Biochemist: A leucine on a short helix, flanked by a glutamate and a cysteine, marks this site on the ubiquitin-related modifier 1 homolog from seed plants. Our binder is a nanobody, numbered sequentially rather than by an antibody scheme.

The target sequence is MHLTLEFGGGLELLCQSTKIHSVDVKPKPGEDKLTMRDLLVWVESNLIKERPEMFMKGDSVRPGVLVLINDCDWELCGSLDTELEEKDNVVFISTLHGG

The starting nanobody is QVQLVESGGGLVQAGDSLRVSCAGSGFTSSYVSFGWFRQAPGKEREFVASISSSGRTYYADSVRGRFTISRDNAESMMYLQMNSLKPEDTAVYYCAARELWRDYDTYEKKGFYWGQGTQVTVSS

A model of the two together, with the target as the first chain:
Amino acid sequence: MHLTLEFGGGLELLCQSTKIHSVDVKPKPGEDKLTMRDLLVWVESNLIKERPEMFMKGDSVRPGVLVLINDCDWELCGSLDTELEEKDNVVFISTLHGG
Amino acid sequence: QVQLVESGGGLVQAGDSLRVSCAGSGFTSSYVSFGWFRQAPGKEREFVASISSSGRTYYADSVRGRFTISRDNAESMMYLQMNSLKPEDTAVYYCAARELWRDYDTYEKKGFYWGQGTQVTVSS
């Protein structure tokens, strides 16, 4: 599945200062859907080169990270359970405010 | 101040259709996404459907193929068309919105807003 991943608000520093990533992420063997939960595991393993605690907390993003899926706040889309589609654009931005 | 007002709830029979609406006011940004959530008695609030500022839609599996979300940006309205209603769809339906501020190369959360809900009751 081909996705565009964007990092901002300083999170790009965790990915060697690369803001935009064109990636090909595959569902787990035996699954036909890719979720945000699966994507976060992949991102932590493949793109986050340092200080993963600045991006992740537990199995989700740290509070204060804004997550947009095609301009929709993921909290309006199913959060970790949101199903991704081909050519989706996912944005991760560290913000100064949690709300 | 931002306000969201739901309308169109009511009592219907299983198999019927119903359309609920959400009127928004007070937004100061064009970067607004809308969603519908529902809460049945004794259950947690759950995601139903959402629509992004660019019109991309998302649905919970339990409603996919039966419910359709849409928006009218000129009127600041969001709609949920509910077809083939089941007793399990009985809940208070809440409109929600995420307002973002975008400046050139950054995004900020401007606000997250809830309506007060509209009751939908589906009898068998």

How do they meet?

Structural biologist: That leucine, the target's Leu76, lies against the binder's Phe37, Phe47, Ser50, Arg98 and Phe112. CDR2 follows the target's loop around Asp71, while CDR3 reaches the strand residues Leu66, Leu68 and Ile93. All structures and changes in binding here are computed, and none is confirmed by measurement. Each round's substitutions go into the reference, the best nanobody so far.

Biochemist: Take Y107K in CDR3, where the tyrosine rests on the target's Leu68 and Ile93.

Structural biologist: It is predicted to weaken binding. Lysine keeps Leu68 but loses Ile93, probably because a slim, charged chain covers hydrophobic surface less well than a ring.

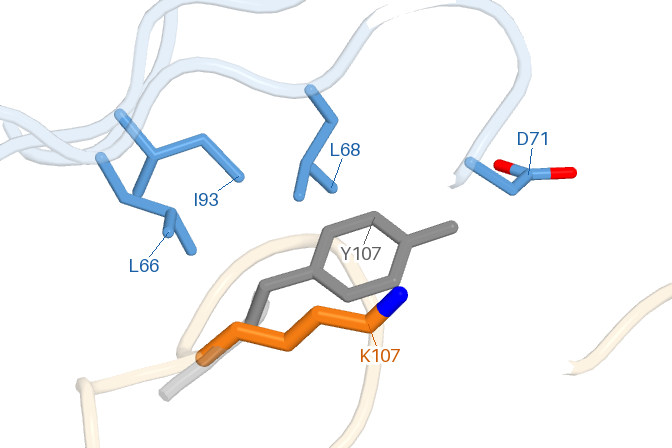
Y107K near target Leu66, Leu68 and Ile93, with the old side chain gray, the new one orange and target residues blue. Dashes in these pictures mark polar contacts in a single prediction; a bond that most other predictions lack is treated as absent in the text.

Biochemist: What about S52N/Y107H? Besides that tyrosine, it replaces a CDR2 serine that hydrogen-bonds to the target's Asn70 backbone and touches Asp71 and Cys72.

Structural biologist: The pair is far inferior by the score, and no reliable binding arrangement emerges. Crowding at 52 or poorer hydrophobic cover at 107 could be responsible, but I cannot separate them.

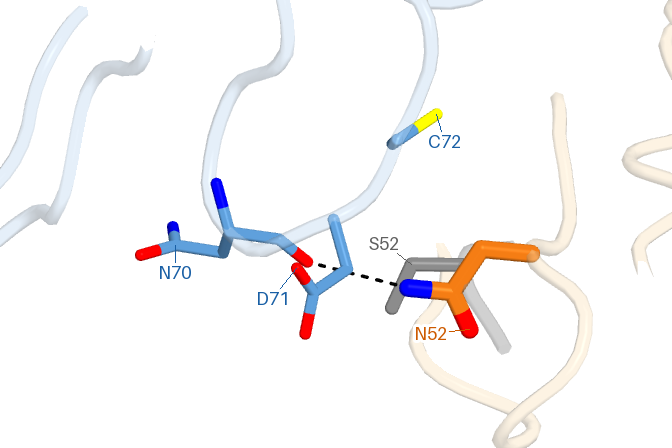
S52N beside target Asn70, Asp71 and Cys72.

Biochemist: Ser50, also in CDR2, touches the target's Leu76 and hydrogen-bonds to its backbone. How does S50Y fare?

Structural biologist: It is predicted to destabilize the complex severely. The model cannot place the binder with confidence; my inference is that a ring has no room so close to the helix.

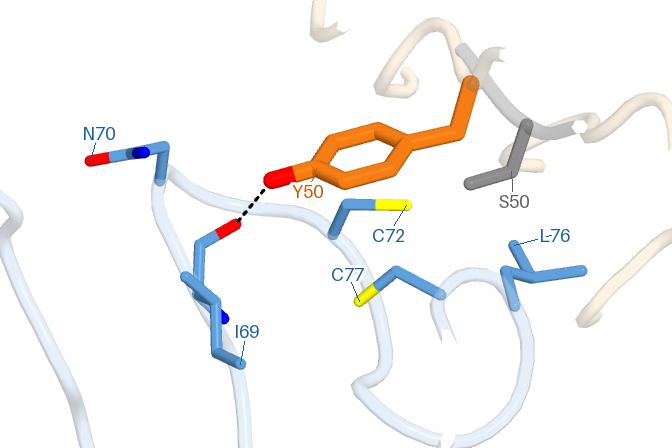
S50Y near target Cys72, Leu76 and Cys77.

Biochemist: And S29V, at a CDR1 serine with no lasting target contact?

Structural biologist: That variant is expected to be a weaker binder, and its placement is uncertain. The contacts do not explain why.

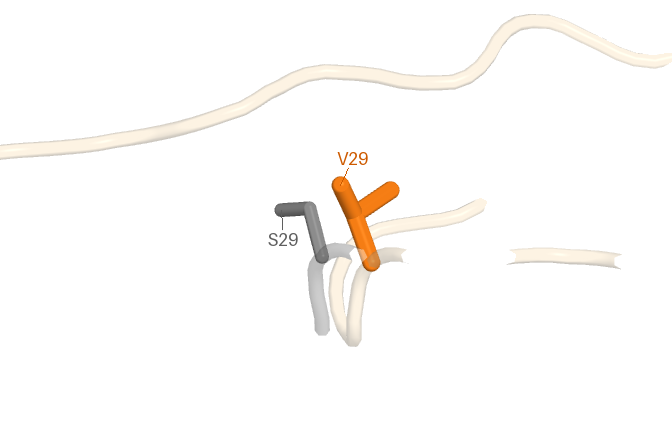
S29V, with no target residue close enough to draw.

Biochemist: Arg98 in CDR3 lies against the target's Asp73 and Leu76, forming salt bridges with Asp73 and Glu75. What does R98S do?

Structural biologist: The score is essentially unchanged, so the reference stays. Serine still touches Asp73 and Leu76 and hydrogen-bonds to the aspartate. The binder's Tyr58 loses target Cys72, but its Lys109 gains a salt bridge to Asp73, which may compensate for the arginine.

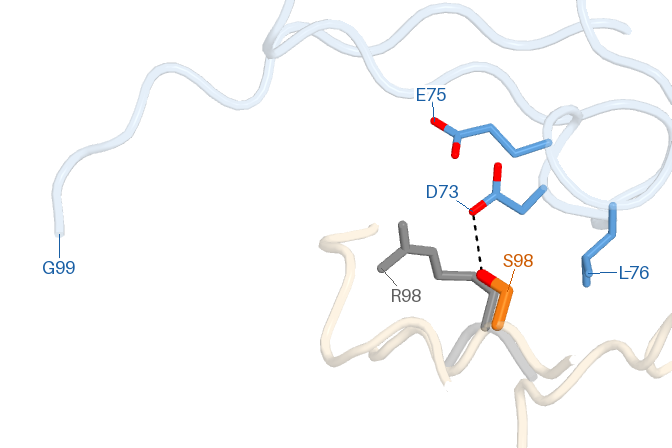
R98S beside target Asp73, Glu75 and Leu76.

Biochemist: Then Y58V in CDR2. The tyrosine touches the target's Ile69, Cys72 and Cys77, with hydrogen bonds to Asn70 and the Ile69 backbone.

Structural biologist: Predicted binding is about level. Valine makes no persistent contact, so the tyrosine apparently offers little net benefit despite all it touches. We keep the reference.

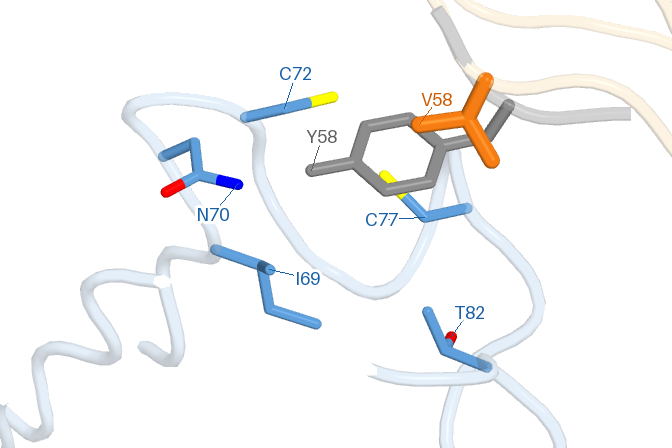
Y58V near target Ile69, Asn70, Cys72 and Cys77.

Biochemist: In CDR1, Ser33 hydrogen-bonds to the target's Asp71 backbone and leans on Cys72. What happens with S33I?

Structural biologist: It is inferior by the score and yields no dependable model of the complex. A bulky, branched side chain may crowd that loop.

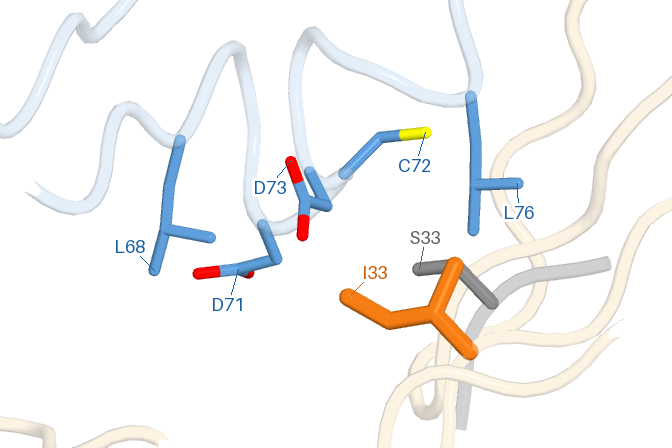
S33I near target Asp71, Cys72 and Leu76.

Biochemist: Consider R56K/A96D. Arg56 in CDR2 touches the target's Asn70 and forms salt bridges with Glu85 and Asp88, while Ala96 in CDR3 just grazes Leu76.

Structural biologist: Together they are predicted to weaken binding greatly, and the binder finds no convincing position. Lysine preserves the charge, whereas aspartate brings a new one beside a hydrophobic contact. That makes me suspect A96D, though neither is tested alone.

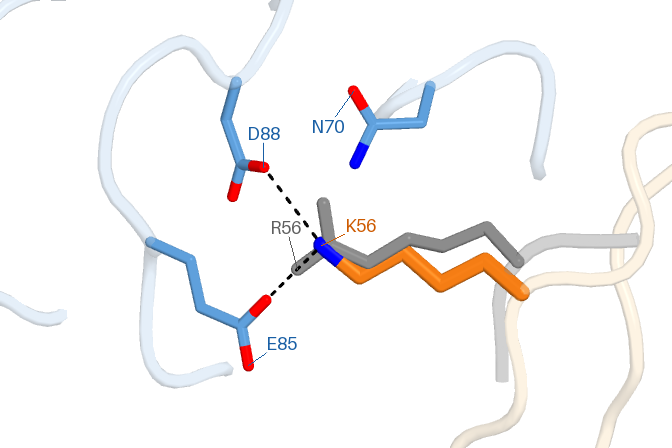
R56K near target Asn70, Glu85 and Asp88.

Biochemist: S52E/Y107E returns to the serine on the target's Asp71 loop and the tyrosine on its Leu68 and Ile93.

Structural biologist: This is expected to be a much weaker binder, with no trustworthy placement. Both glutamates could be unwelcome, one next to an aspartate and the other over hydrophobic surface, but their effects are entangled.

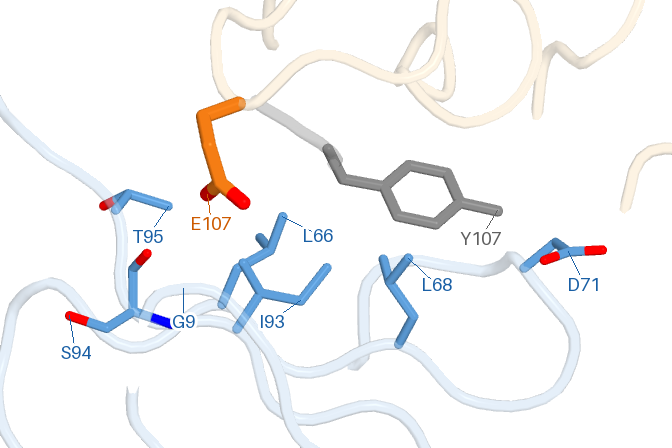
Y107E near target Leu66, Leu68, Asp71 and Ile93.

Biochemist: And Y107S alone, taking that ring off the target's Leu68 and Ile93?

Structural biologist: It is predicted to destabilize the complex. Serine only brushes the target's Thr95. As with lysine, the likely cost is lost hydrophobic cover.

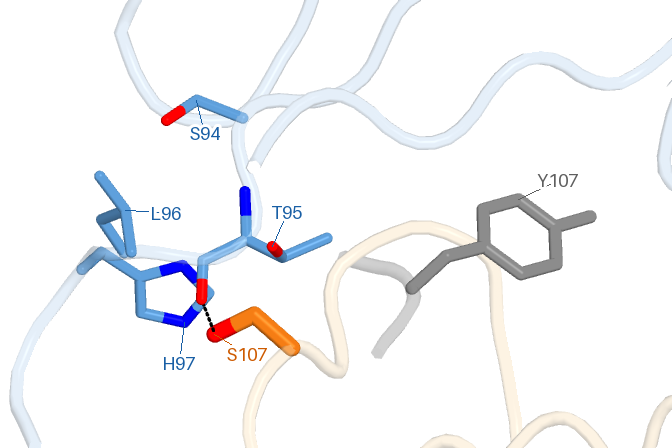
Y107S near target Thr95 and Leu96, with the old binder laid onto the new pose.

Biochemist: Next is Y58D/T106I. Tyr58 lies along the target's Ile69, Asn70, Cys72 and Cys77, and Thr106 in CDR3 has no regular partner.

Structural biologist: The pair is superior by the score and becomes the reference. Asp58 sits near the target's Glu85, an unfavorable pairing of like charges, and Ile106 lightly touches Leu96. Elsewhere, the binder's Arg64 gains a salt bridge to Glu85, its Glu108 meets Leu96, and its Tyr107 shifts from Leu68 to Leu66, while Ser50 loses its backbone hydrogen bond. The gain may come from this resettling, and neither substitution can claim it alone.

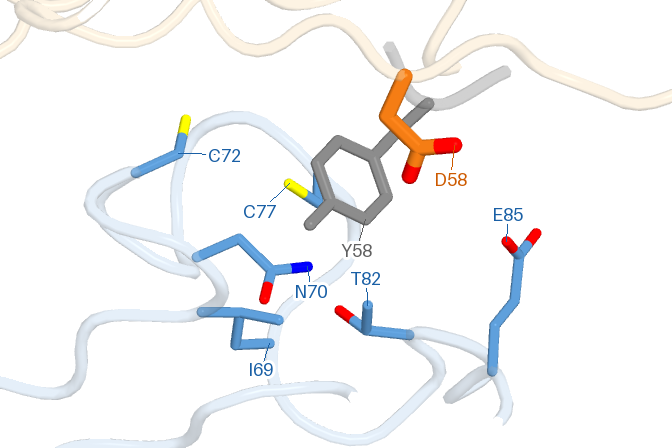
Y58D near target Ile69, Asn70, Cys77 and Glu85.

Biochemist: In this reference, Arg56 just rests on the target's Asn70, without its earlier salt bridges. What of R56S?

Structural biologist: It is predicted to strengthen binding and is carried forward. Serine scarcely reaches Asn70. Perhaps a long, flexible side chain without a charged partner costs more than it returns, though the contacts offer no clear explanation.

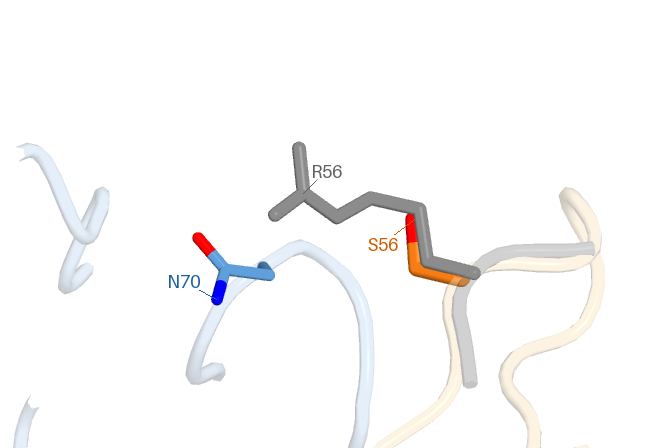
R56S beside target Asn70.

Biochemist: Asp58 still sits near the target's Glu85. How does D58R compare?

Structural biologist: It is predicted to stabilize the complex, giving a new reference. Arginine forms salt bridges with the target's Glu85 and Asp88, hydrogen-bonds to the Glu83 backbone and lies against Cys77. Replacing repulsion with attraction at this acidic patch is the likely reason.

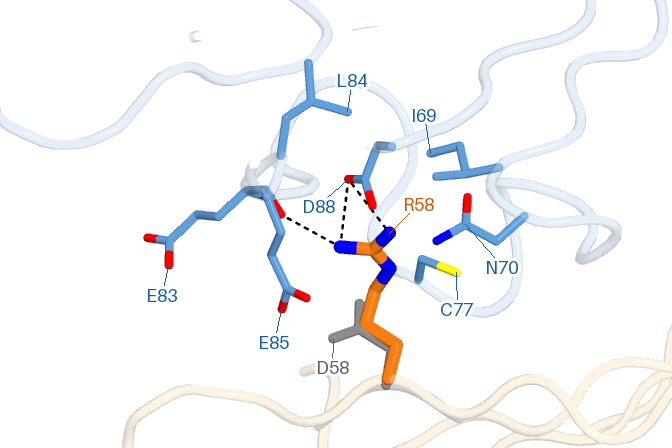
D58R among target Cys77, Glu83, Glu85 and Asp88.

Biochemist: Now F112G in CDR3, where the ring covers the target's Glu75 and Leu76.

Structural biologist: That is far inferior by the score. Glycine holds no contact, and the binder's Glu108 also loses its packing on target Leu96 and its backbone hydrogen bonds to Leu96 and His97. The ring probably both shields the leucine and steadies CDR3.

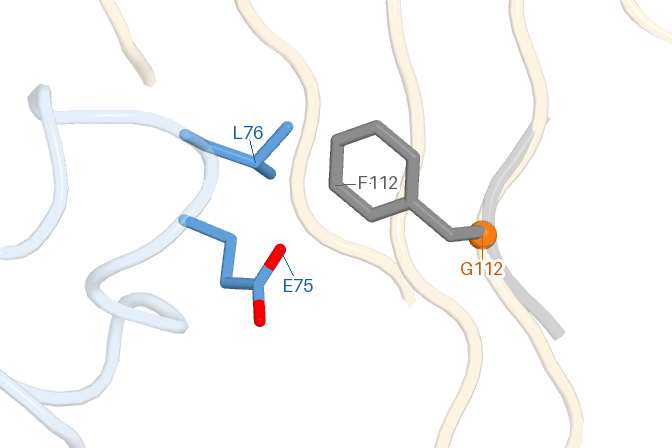
F112G beside target Glu75 and Leu76.

Biochemist: Ser33 now only skims the target's Asp71, Cys72 and Leu76. What does S33G give?

Structural biologist: No appreciable change in predicted binding, so the reference stands. Glycine grazes Leu76, while the binder's Ser56 gains a hydrogen bond to the target's Asn70 backbone and its Tyr107 regains Leu68. Taken with isoleucine, this suggests that smallness matters more here than the hydroxyl.

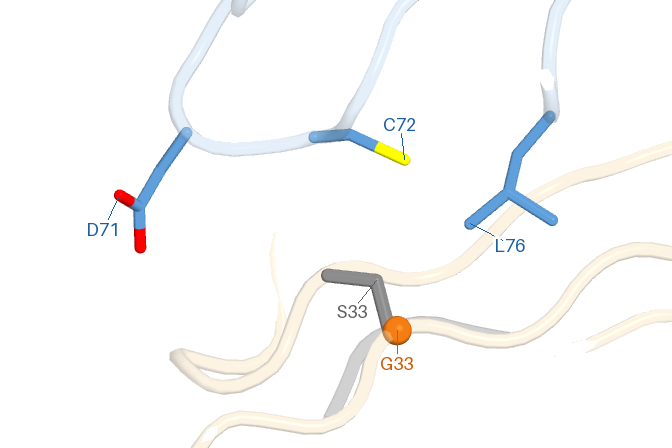
S33G near target Asp71, Cys72 and Leu76.

Biochemist: What about R98N? The arginine still touches the target's Asp73 and Leu76 and pairs with Asp73 and Glu75.

Structural biologist: We expect a weaker binder. Asparagine keeps the packing but not the salt bridges, and the binder's Glu108 lets go of target Leu96 and His97. Serine was tolerated in an earlier reference, so lost charge cannot be the whole story. Here no new salt bridge compensates, which may be the difference.

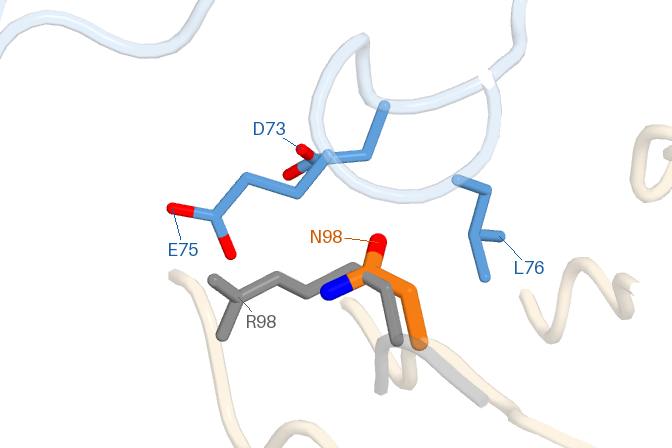
R98N beside target Asp73, Glu75 and Leu76.

Biochemist: And S52Y, at the serine nestled against the target's Asp71 and Cys72?

Structural biologist: It is predicted to weaken binding sharply. Tyrosine touches the same residues and the binder's Arg58 gains packing on target Glu85, but its Ser54 loses a hydrogen bond to Asp71. The ring probably disturbs the close fit of CDR2.

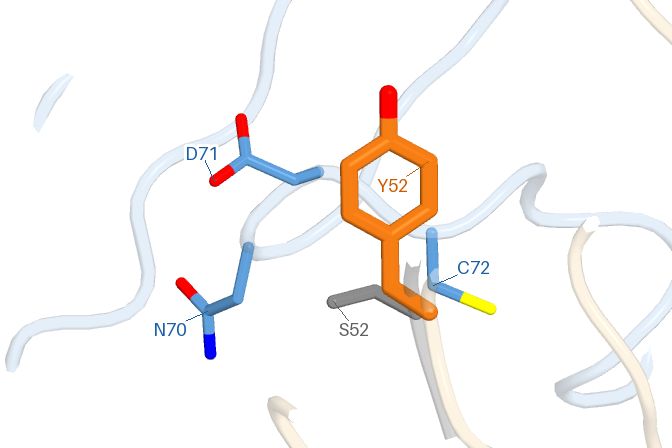
S52Y beside target Asn70, Asp71 and Cys72.

Biochemist: Which design comes out best overall?

Structural biologist: The one carrying R56S/Y58R/T106I relative to the start. It is expected to be a much stronger binder, and its interface is modelled with confidence.

Its sequence is QVQLVESGGGLVQAGDSLRVSCAGSGFTSSYVSFGWFRQAPGKEREFVASISSSGSTRYADSVRGRFTISRDNAESMMYLQMNSLKPEDTAVYYCAARELWRDYDIYEKKGFYWGQGTQVTVSS

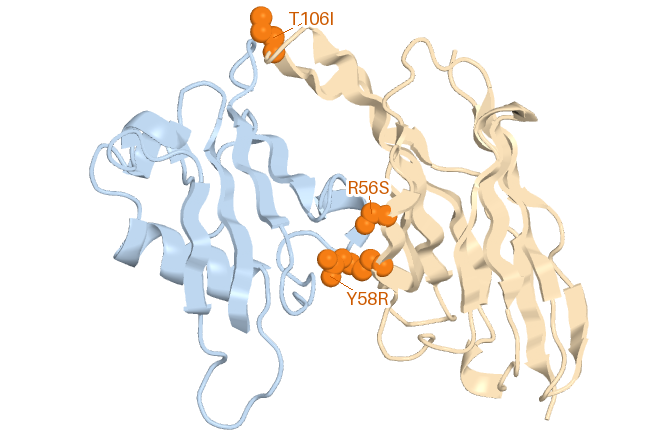
The final complex, with the target pale blue, the binder pale orange and side chains that differ from the start as orange spheres.

Biochemist: So what does this target want from a binder?

Structural biologist: The predictions favor aromatic cover for its Leu76, from the binder's Phe112 and probably the framework's Phe37 and Phe47, which are never varied. They also favor the binder's Tyr107 over the hydrophobic strands, with Ile106 and Glu108 reaching target Leu96, although those last contacts are not tested separately.

The target's acidic patches suit well-placed positive charges: binder Arg58 for Glu85 and Asp88, supported by Arg64, and binder Arg98 for Asp73 and Glu75. Position 56, where arginine had lost its charged partners, does better with serine.

Binder positions 33, 50 and 52 lie close to the target's loop and helix and seem to need small side chains. The predictions argue against adding bulk there, removing the rings at 107 or 112, or leaving an acid at 58 when arginine can reach the target's carboxylates.